The target is a leucine rich repeat variant from Nostoc sp. CENA543.

Target sequence: MAKLIELAEGRSSQRAWVAIHPSLPTQILSRLAADIDSDVRLNVAINPHTPVDILVKLADDKNSKVRFHTAINPNTPSSLSQQLLSNLANDKDSMIRLHVAKFLETPVDVLVQLAQDEHSEVRRAANNNPNR

Starting nanobody, numbered sequentially along the chain: QVQLVESGGGLVQAGGSLRLSCAASGRFQLILIAGWFRQAPGKEREFVAVVVWLSGSTDYAHSVKGRFTISRDNAKNTVYLQMNSLKPEDTAVYYCAVRAVLPGRRYRTYWGQGTQVTVSS

Computed backbone of the complex, before any changes:
């Protein structure tokens, strides 16, 4: 516990690393979810134990990588996940759209949209998704 | 049922270089995080390097910073460790680890079988 608190108050790489720790107290997760460094917030979104109230906050994060990992987090409600994935299918970064197209739980209507994407890799991923 | 296959280990003289590879295959949706760990005889497994897959952000153990570089190839689901300026104390079995997203949004960490790196003085 004391070691985790120390890392959460350290430099950005230490804060990012501790954000994925499975035993991190909710108050520390909440603080790291508001961290200035998007890599810290991203790792909070990756953490499978992040509570729903924190994930709802991260769903509005300015960084699309944070929003993507929020969408696929096990604790994110399905309706919020679907909303995030639909919005991310329009993201300017083709790597984000590629990840949405690869994700098995992406809604079928989103996959139909991505099958018409400007990038061939996104189109191929959407067409090869077994849940289309 | 994710399999990790490490390669690239071997015997090298001090000051030399090696590149380790770890290819992930099997039933997974996405890689979240990949990393390298090592274990010397009689010692505990220790962290070497990590990369967050989507962002590309990396971190390193102090003992290897500046000498080792972790990278990944998204198309090949492969993580690499470029090891330069090798020292005898780098001698260890190197393990890759991958945290993957499985169907049903389940997260699981997988480990490779390990590859031996031996640095002679």
């Amino acid at each position: 516990m004391a070691k985790l608190i120390e890392l959460a108050e350290g430099r950005s790489s230490q804060r990012a690393w501790v954000a994925i720790h499975p035993s991190l107290p909710t108050q520390i997760l909440s603080r790291l979810a508001a961290d200035i460094d998007s890599d810290v917030r991203l790792n909070v979104a990756i953490n499978p134990h992040t509570p729903v109230d924190i994930l709802v906050k991260l769903a509005d994060d300015k960084n699309s990588k944070v929003r993507f990992h929020t969408a696929i987090n096990p604790n994110t409600p399905s309706s919020l996940s679907q909303q995030l994935l639909s919005n991310l299918a329009n993201d300017k970064d083709s790597m984000i759209r590629l990840h949405v197209a690869k994700f098995l739980e992406t809604p079928v209507d989103v996959l139909v949209q991505l099958a018409q994407d400007e990038h061939s890799e996104v189109r191929r991923a959407a067409n090869n998704n077994p849940n289309r | 049922q994710v399999q990790l296959v490490e390669s690239g280990g071997g015997l090298v003289q001090a000051g030399g270089s090696l590149r380790l590879s770890c290819a992930a295959s099997g039933r997974f949706q996405l890689i979240l995080i990949a990393g390298w760990f090592r274990q010397a005889p009689g010692k505990e497994r220790e962290f070497v390097a990590v990369v967050v897959w989507l962002s590309g952000s990396t971190d390193y153990a102090h003992s290897v910073k500046g000498r080792f570089t972790i990278s990944r190839d998204n198309a090949k689901n492969t993580v690499y460790l470029q090891m330069n300026s090798l020292k005898p104390e780098d001698t260890a079995v190197y393990y890759c680890a991958v945290r993957a997203v499985l169907p049903g949004r389940r997260y699981r960490t997988y480990w490779g079988q390990g590859t031996q790196v031996t640095v002679s003085s």

All structures and binding effects described here are computed predictions that have not been tested experimentally.

## Variant 1: I33M+V52A

I33M+V52A decreased predicted affinity. In the binder's CDR1, I33 had packed against target I20, while V52 in CDR2 had grazed target L42, N43 and I46. Neither replacement held a steady contact. Binder R105 also lost backbone hydrogen bonds, and new packing elsewhere did not compensate. Poorer hydrophobic fit may have contributed, but the two mutations could not be separated.

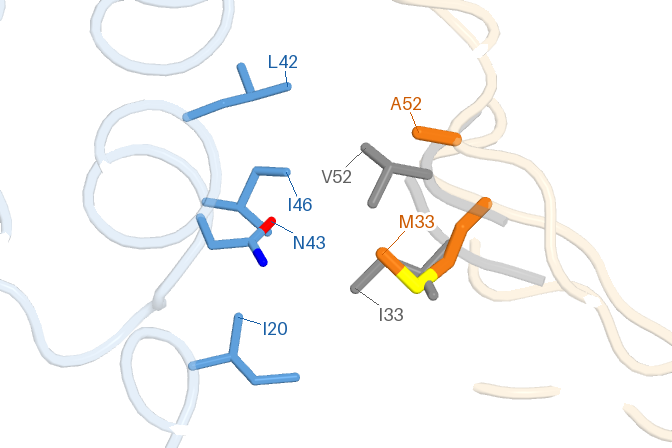
I33M+V52A near target I20, L42, N43 and I46, with old side chains in gray, new ones in orange and target residues in blue. Dashes in these pictures mark polar contacts in a single prediction; the text counts only contacts that most of the models share.

## Variant 2: S55I

With S55I in CDR2, predicted affinity fell. The serine had lightly touched target D39, L42 and K65, whereas the isoleucine variant could not be placed reliably on the target. A branched hydrophobic side chain may have been awkward beside charged residues, though the model could not confirm this.

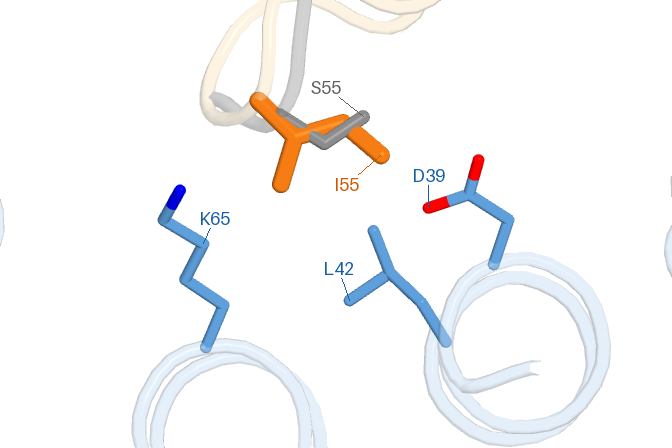
S55I with target D39, L42 and K65.

## Variant 3: R99T

R99T in CDR3 increased predicted affinity. The arginine had only brushed target I20, and the threonine made no steady contact, while binder L54 gained packing against target F68. Removing a long, charged side chain from beside a hydrophobic residue may have helped the binder settle. This variant became the working design.

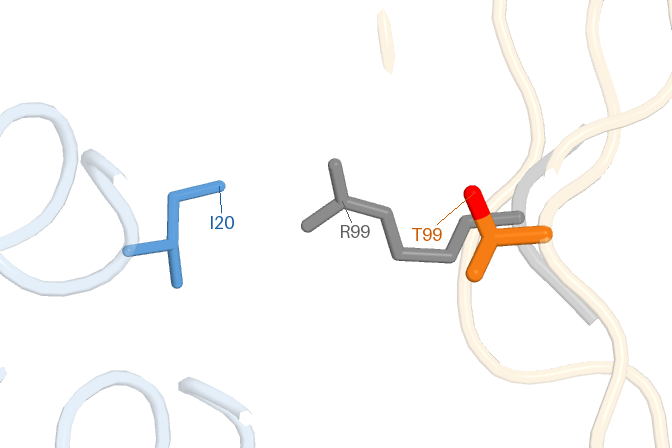
R99T beside target I20.

## Variant 4: L54F+Y107R

The pair L54F+Y107R caused a large decrease in predicted affinity. Binder L54 in CDR2 had rested against target K65, F68, I96 and H99, all in helices, and Y107 in CDR3 against the target's loop prolines P48 and P74. With extra bulk at one site and a charge at the other, no dependable binding arrangement emerged. Either mutation could have been responsible.

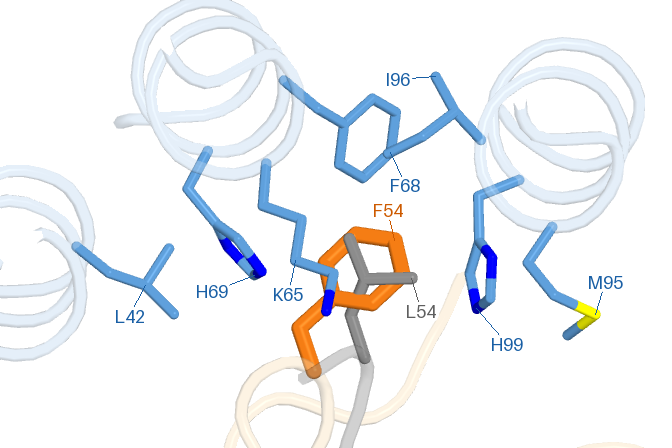
L54F among target K65, F68, I96 and H99.

## Variant 5: Y107I

Y107I alone sharply lowered predicted affinity. The isoleucine still packed against target P48 and P74, so the contact partners did not explain the drop. Aromatic rings stack favorably on proline, and a branched aliphatic side chain may have been a poor substitute for tyrosine's flat face.

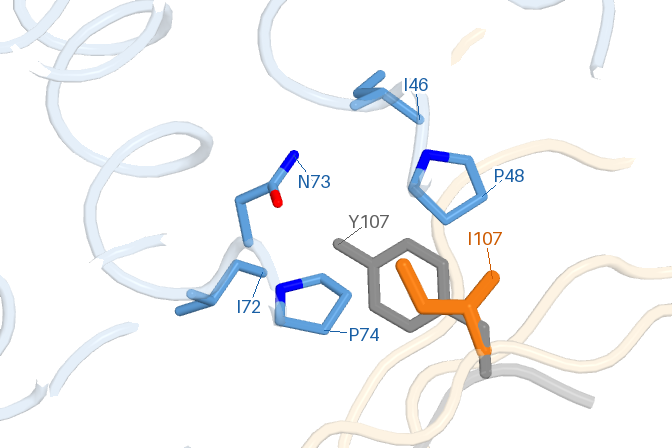
Y107I with target P48 and P74.

## Variant 6: V52M

V52M left predicted affinity about the same. Like valine, methionine only skimmed target N43 and I46, and it lost the light touch on L42. The binder shifted, bringing its I33 against target W17 and its L54 and N74 against target M95, without a net benefit. The working design kept valine.

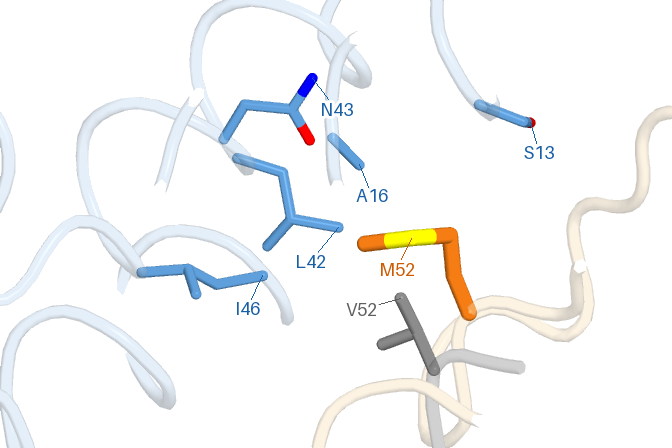
V52M near target L42, N43 and I46.

## Variant 7: R105W

After R105W in CDR3, predicted affinity dropped steeply. The arginine had hydrogen-bonded to target S78 and the backbone of A71, N73 and T76, formed a salt bridge with E105, and packed against I72 and F103. The tryptophan variant had no trustworthy placement. Tryptophan lacks arginine's positive charge and its fan of hydrogen-bond donors, so it probably could not sustain this network.

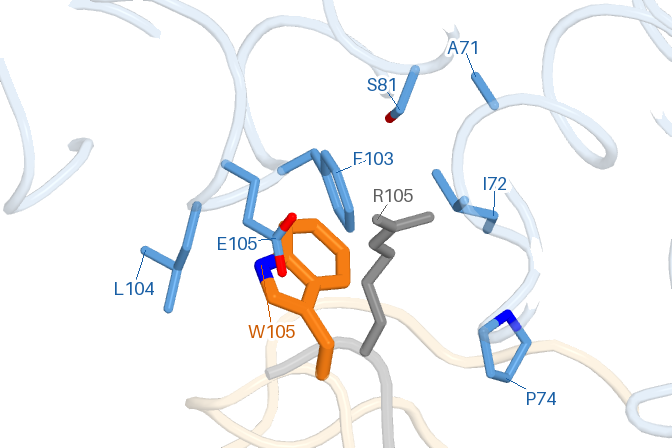
R105W, laid onto the earlier design's pose, near target A71, I72, F103 and E105.

## Variant 8: D59N+Y107E

Predicted affinity for D59N+Y107E decreased. In CDR2, binder position 59 went from grazing target W17 to packing against it, while glutamate at 107 kept target P48 but lost P74. The decline fitted a preference for a ring against those prolines, although the effect of D59N was not separated out.

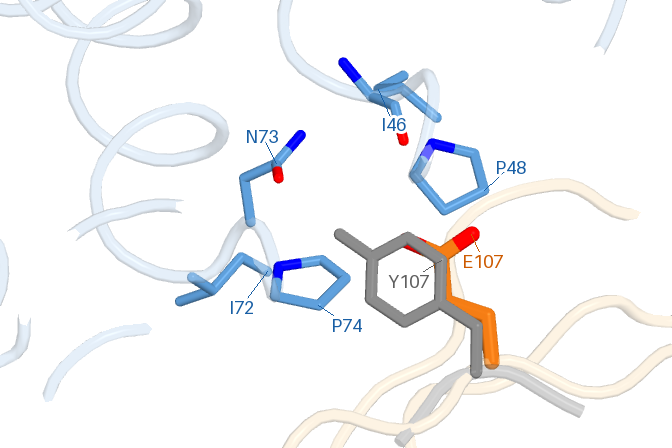
Y107E with target P48 and P74.

## Variant 9: Q29L

Q29L in CDR1 raised predicted affinity. The glutamine had packed against target F103 and L104 and hydrogen-bonded to the L104 backbone, yet the leucine merely brushed K102. Its neighbors changed too: binder F28 gained packing against target K102, L104 and N128, while L30 lost F68 and K102. The benefit may therefore have come indirectly, through a rearranged loop. Q29L joined R99T in the working design.

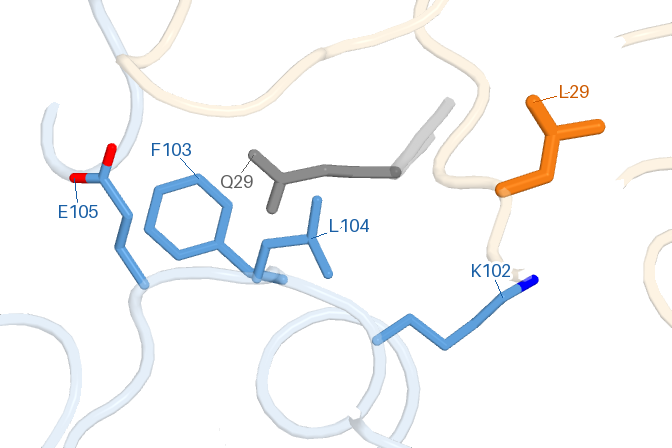
Q29L beside target K102, F103 and L104.

## Variant 10: L30F

L30F in CDR1 made little difference to predicted affinity. The ring kept leucine's contacts with target H99 and F103 and added F68 and K102, and binder L32 and V52 gained packing against target I46. However, binder F28 lost target K102, N128 and N129. The gains and losses apparently canceled, and leucine stayed.

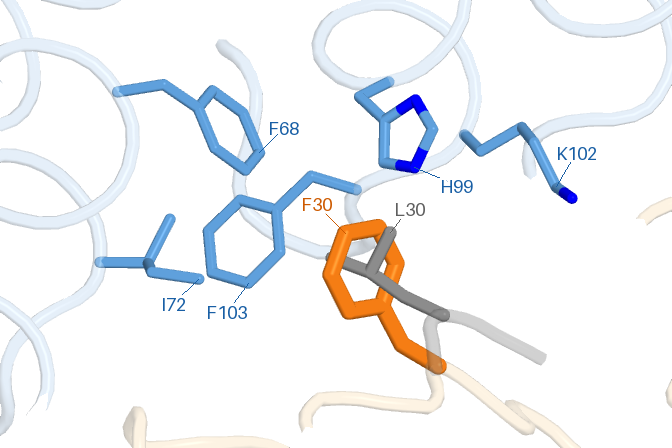
L30F among target F68, H99, K102 and F103.

## Variant 11: L30S

Introducing L30S decreased predicted affinity. Serine formed a hydrogen bond to the backbone of target K102 but gave up the packing against H99 and F103. Since leucine and phenylalanine had fared alike, this position seemed to need enough hydrophobic bulk to cover those rings.

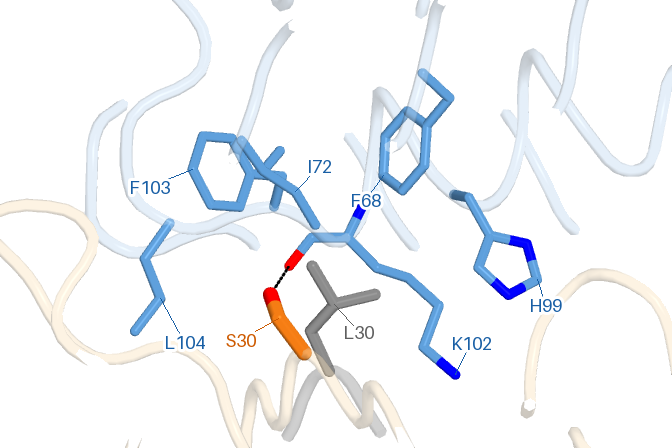
L30S with target H99, K102 and F103.

## Variant 12: F28P+L54F

F28P+L54F greatly reduced predicted affinity. Binder F28 in CDR1 had lain across target K102, L104, N128, N129 and P130, whereas proline only grazed L104. F54 retained leucine's partners and added target H69, and binder L30 regained target F68 and K102. Lost packing at 28 or crowding at 54 could each have contributed, and the added contacts did not offset the cost.

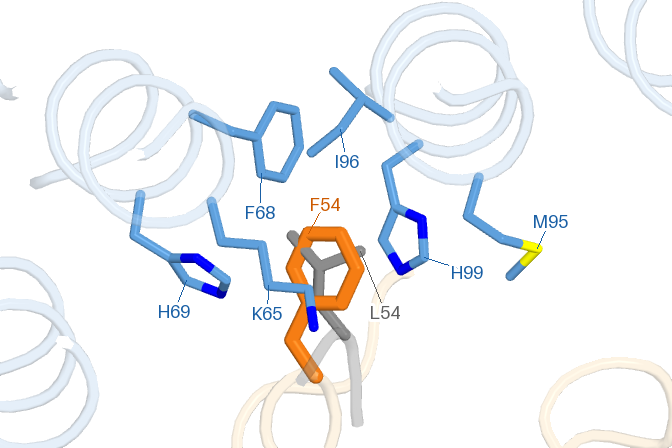
L54F among target K65, F68, H69, M95, I96 and H99.

## Variant 13: L30F+D59S

For L30F+D59S, predicted affinity was essentially unchanged. F30 again reached target F68 and K102 while binder F28 lost part of its packing. Serine at 59 dropped the contact that aspartate now made with target W17. As L30F alone had also been neutral, that contact appeared dispensable. Neither mutation was kept.

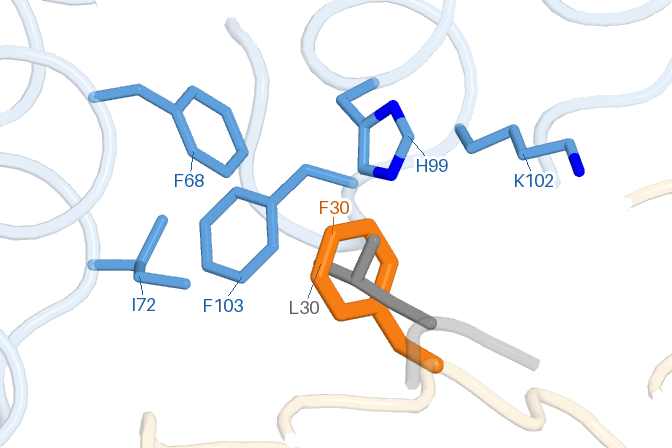
L30F with target F68, H99, K102 and F103.

## Variant 14: L32I+V52I

Together, L32I+V52I increased predicted affinity. In CDR1, binder L32 had only brushed target H69 and I72, but isoleucine packed against H69. At binder position 52, valine's glancing contacts gave way to packing against target W17 and I46. Isoleucine keeps valine's branching and adds a carbon, which may have filled this hydrophobic space better than flexible methionine or small alanine. Neither mutation was tested alone, and both entered the working design.

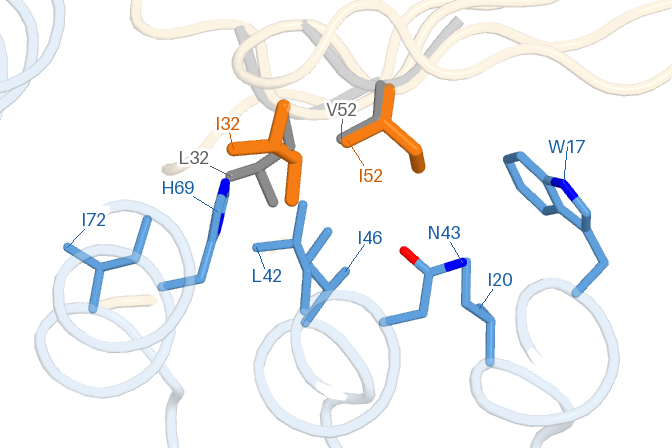
L32I+V52I with target W17, I46, H69 and I72.

## Variant 15: T58E

T58E in CDR2 had no clear effect on predicted affinity. Both side chains just touched target W17, so the new charge found no partner. Binder S57 lost its hydrogen bond to target D39 at no evident cost, suggesting that the bond contributed little. Threonine was retained.

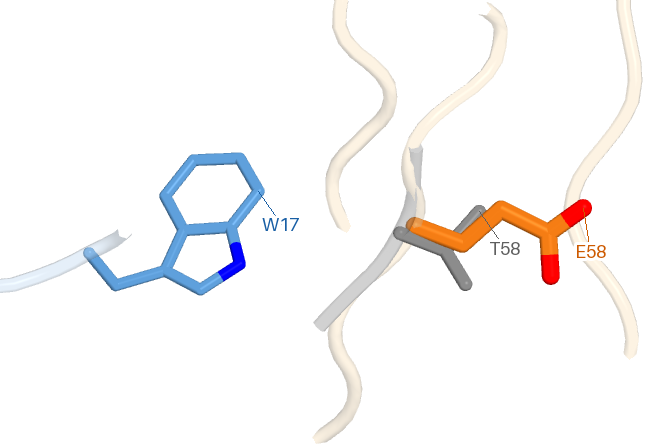
T58E beside target W17.

## Variant 16: F28P+S57G

With F28P+S57G, predicted affinity held roughly steady. Proline reduced F28's broad packing to light touches on target L104 and P130, and glycine in CDR2 removed the hydrogen bond to target D39, while binder L30 gained target F68. Neither lost interaction appeared essential. This cast suspicion on L54F in variant 12, although the working design had changed in between. The pair was not carried forward.

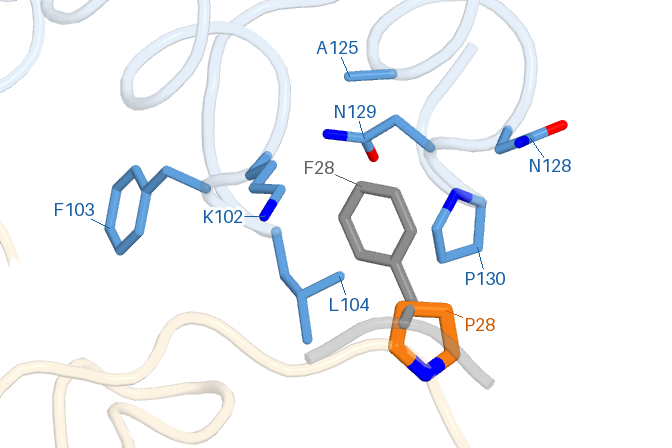
F28P near target K102, L104, N128, N129 and P130.

## The final design and what the target wants

The best design overall was variant 14, carrying Q29L+L32I+V52I+R99T. Its interface was modeled with confidence, and its predicted affinity was far higher than that of the starting nanobody.

Final sequence: QVQLVESGGGLVQAGGSLRLSCAASGRFLLIIIAGWFRQAPGKEREFVAVVIWLSGSTDYAHSVKGRFTISRDNAKNTVYLQMNSLKPEDTAVYYCAVTAVLPGRRYRTYWGQGTQVTVSS

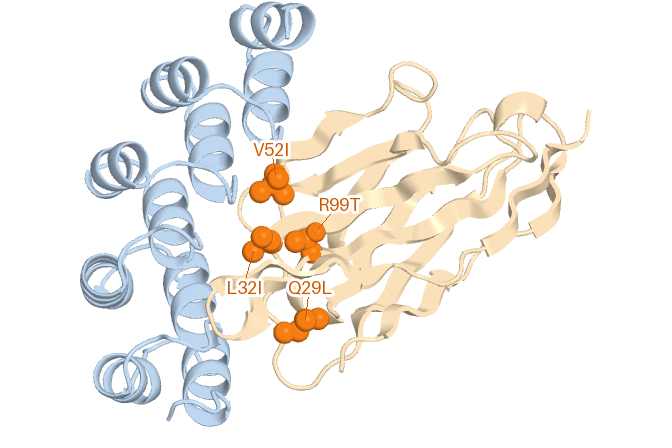
The final complex, with the target in pale blue, the binder in pale orange and side chains that differ from the start as orange spheres.

The predictions favored keeping two CDR3 anchors. Binder R105 supplied a positive charge for target E105 and hydrogen bonds to target S78 and the backbone of N73 and T76. Binder Y107 laid an aromatic ring against target P48 and P74 and, in the final model, also hydrogen-bonded to the backbone of target I46. Every variant that replaced either anchor had lower predicted affinity.

Along the target's helices, the models favored hydrophobic side chains of the appropriate size: leucine or phenylalanine at binder 30 against target H99 and F103, leucine at 54 against K65, F68, I96 and H99, and the isoleucine pair at 32 and 52 against H69, W17 and I46. Leucine at binder 29 and threonine at 99 were also preferred, apparently for indirect reasons. Binder F28 covered a broad patch but seemed replaceable, and positions 57 to 59 tolerated some change.

The predictions argued against serine at binder 30 and isoleucine at 55. They also suggested avoiding phenylalanine at 54 and the combination I33M+V52A, though none of those mutations was tested singly. Throughout, additional contacts alone did not guarantee higher predicted affinity.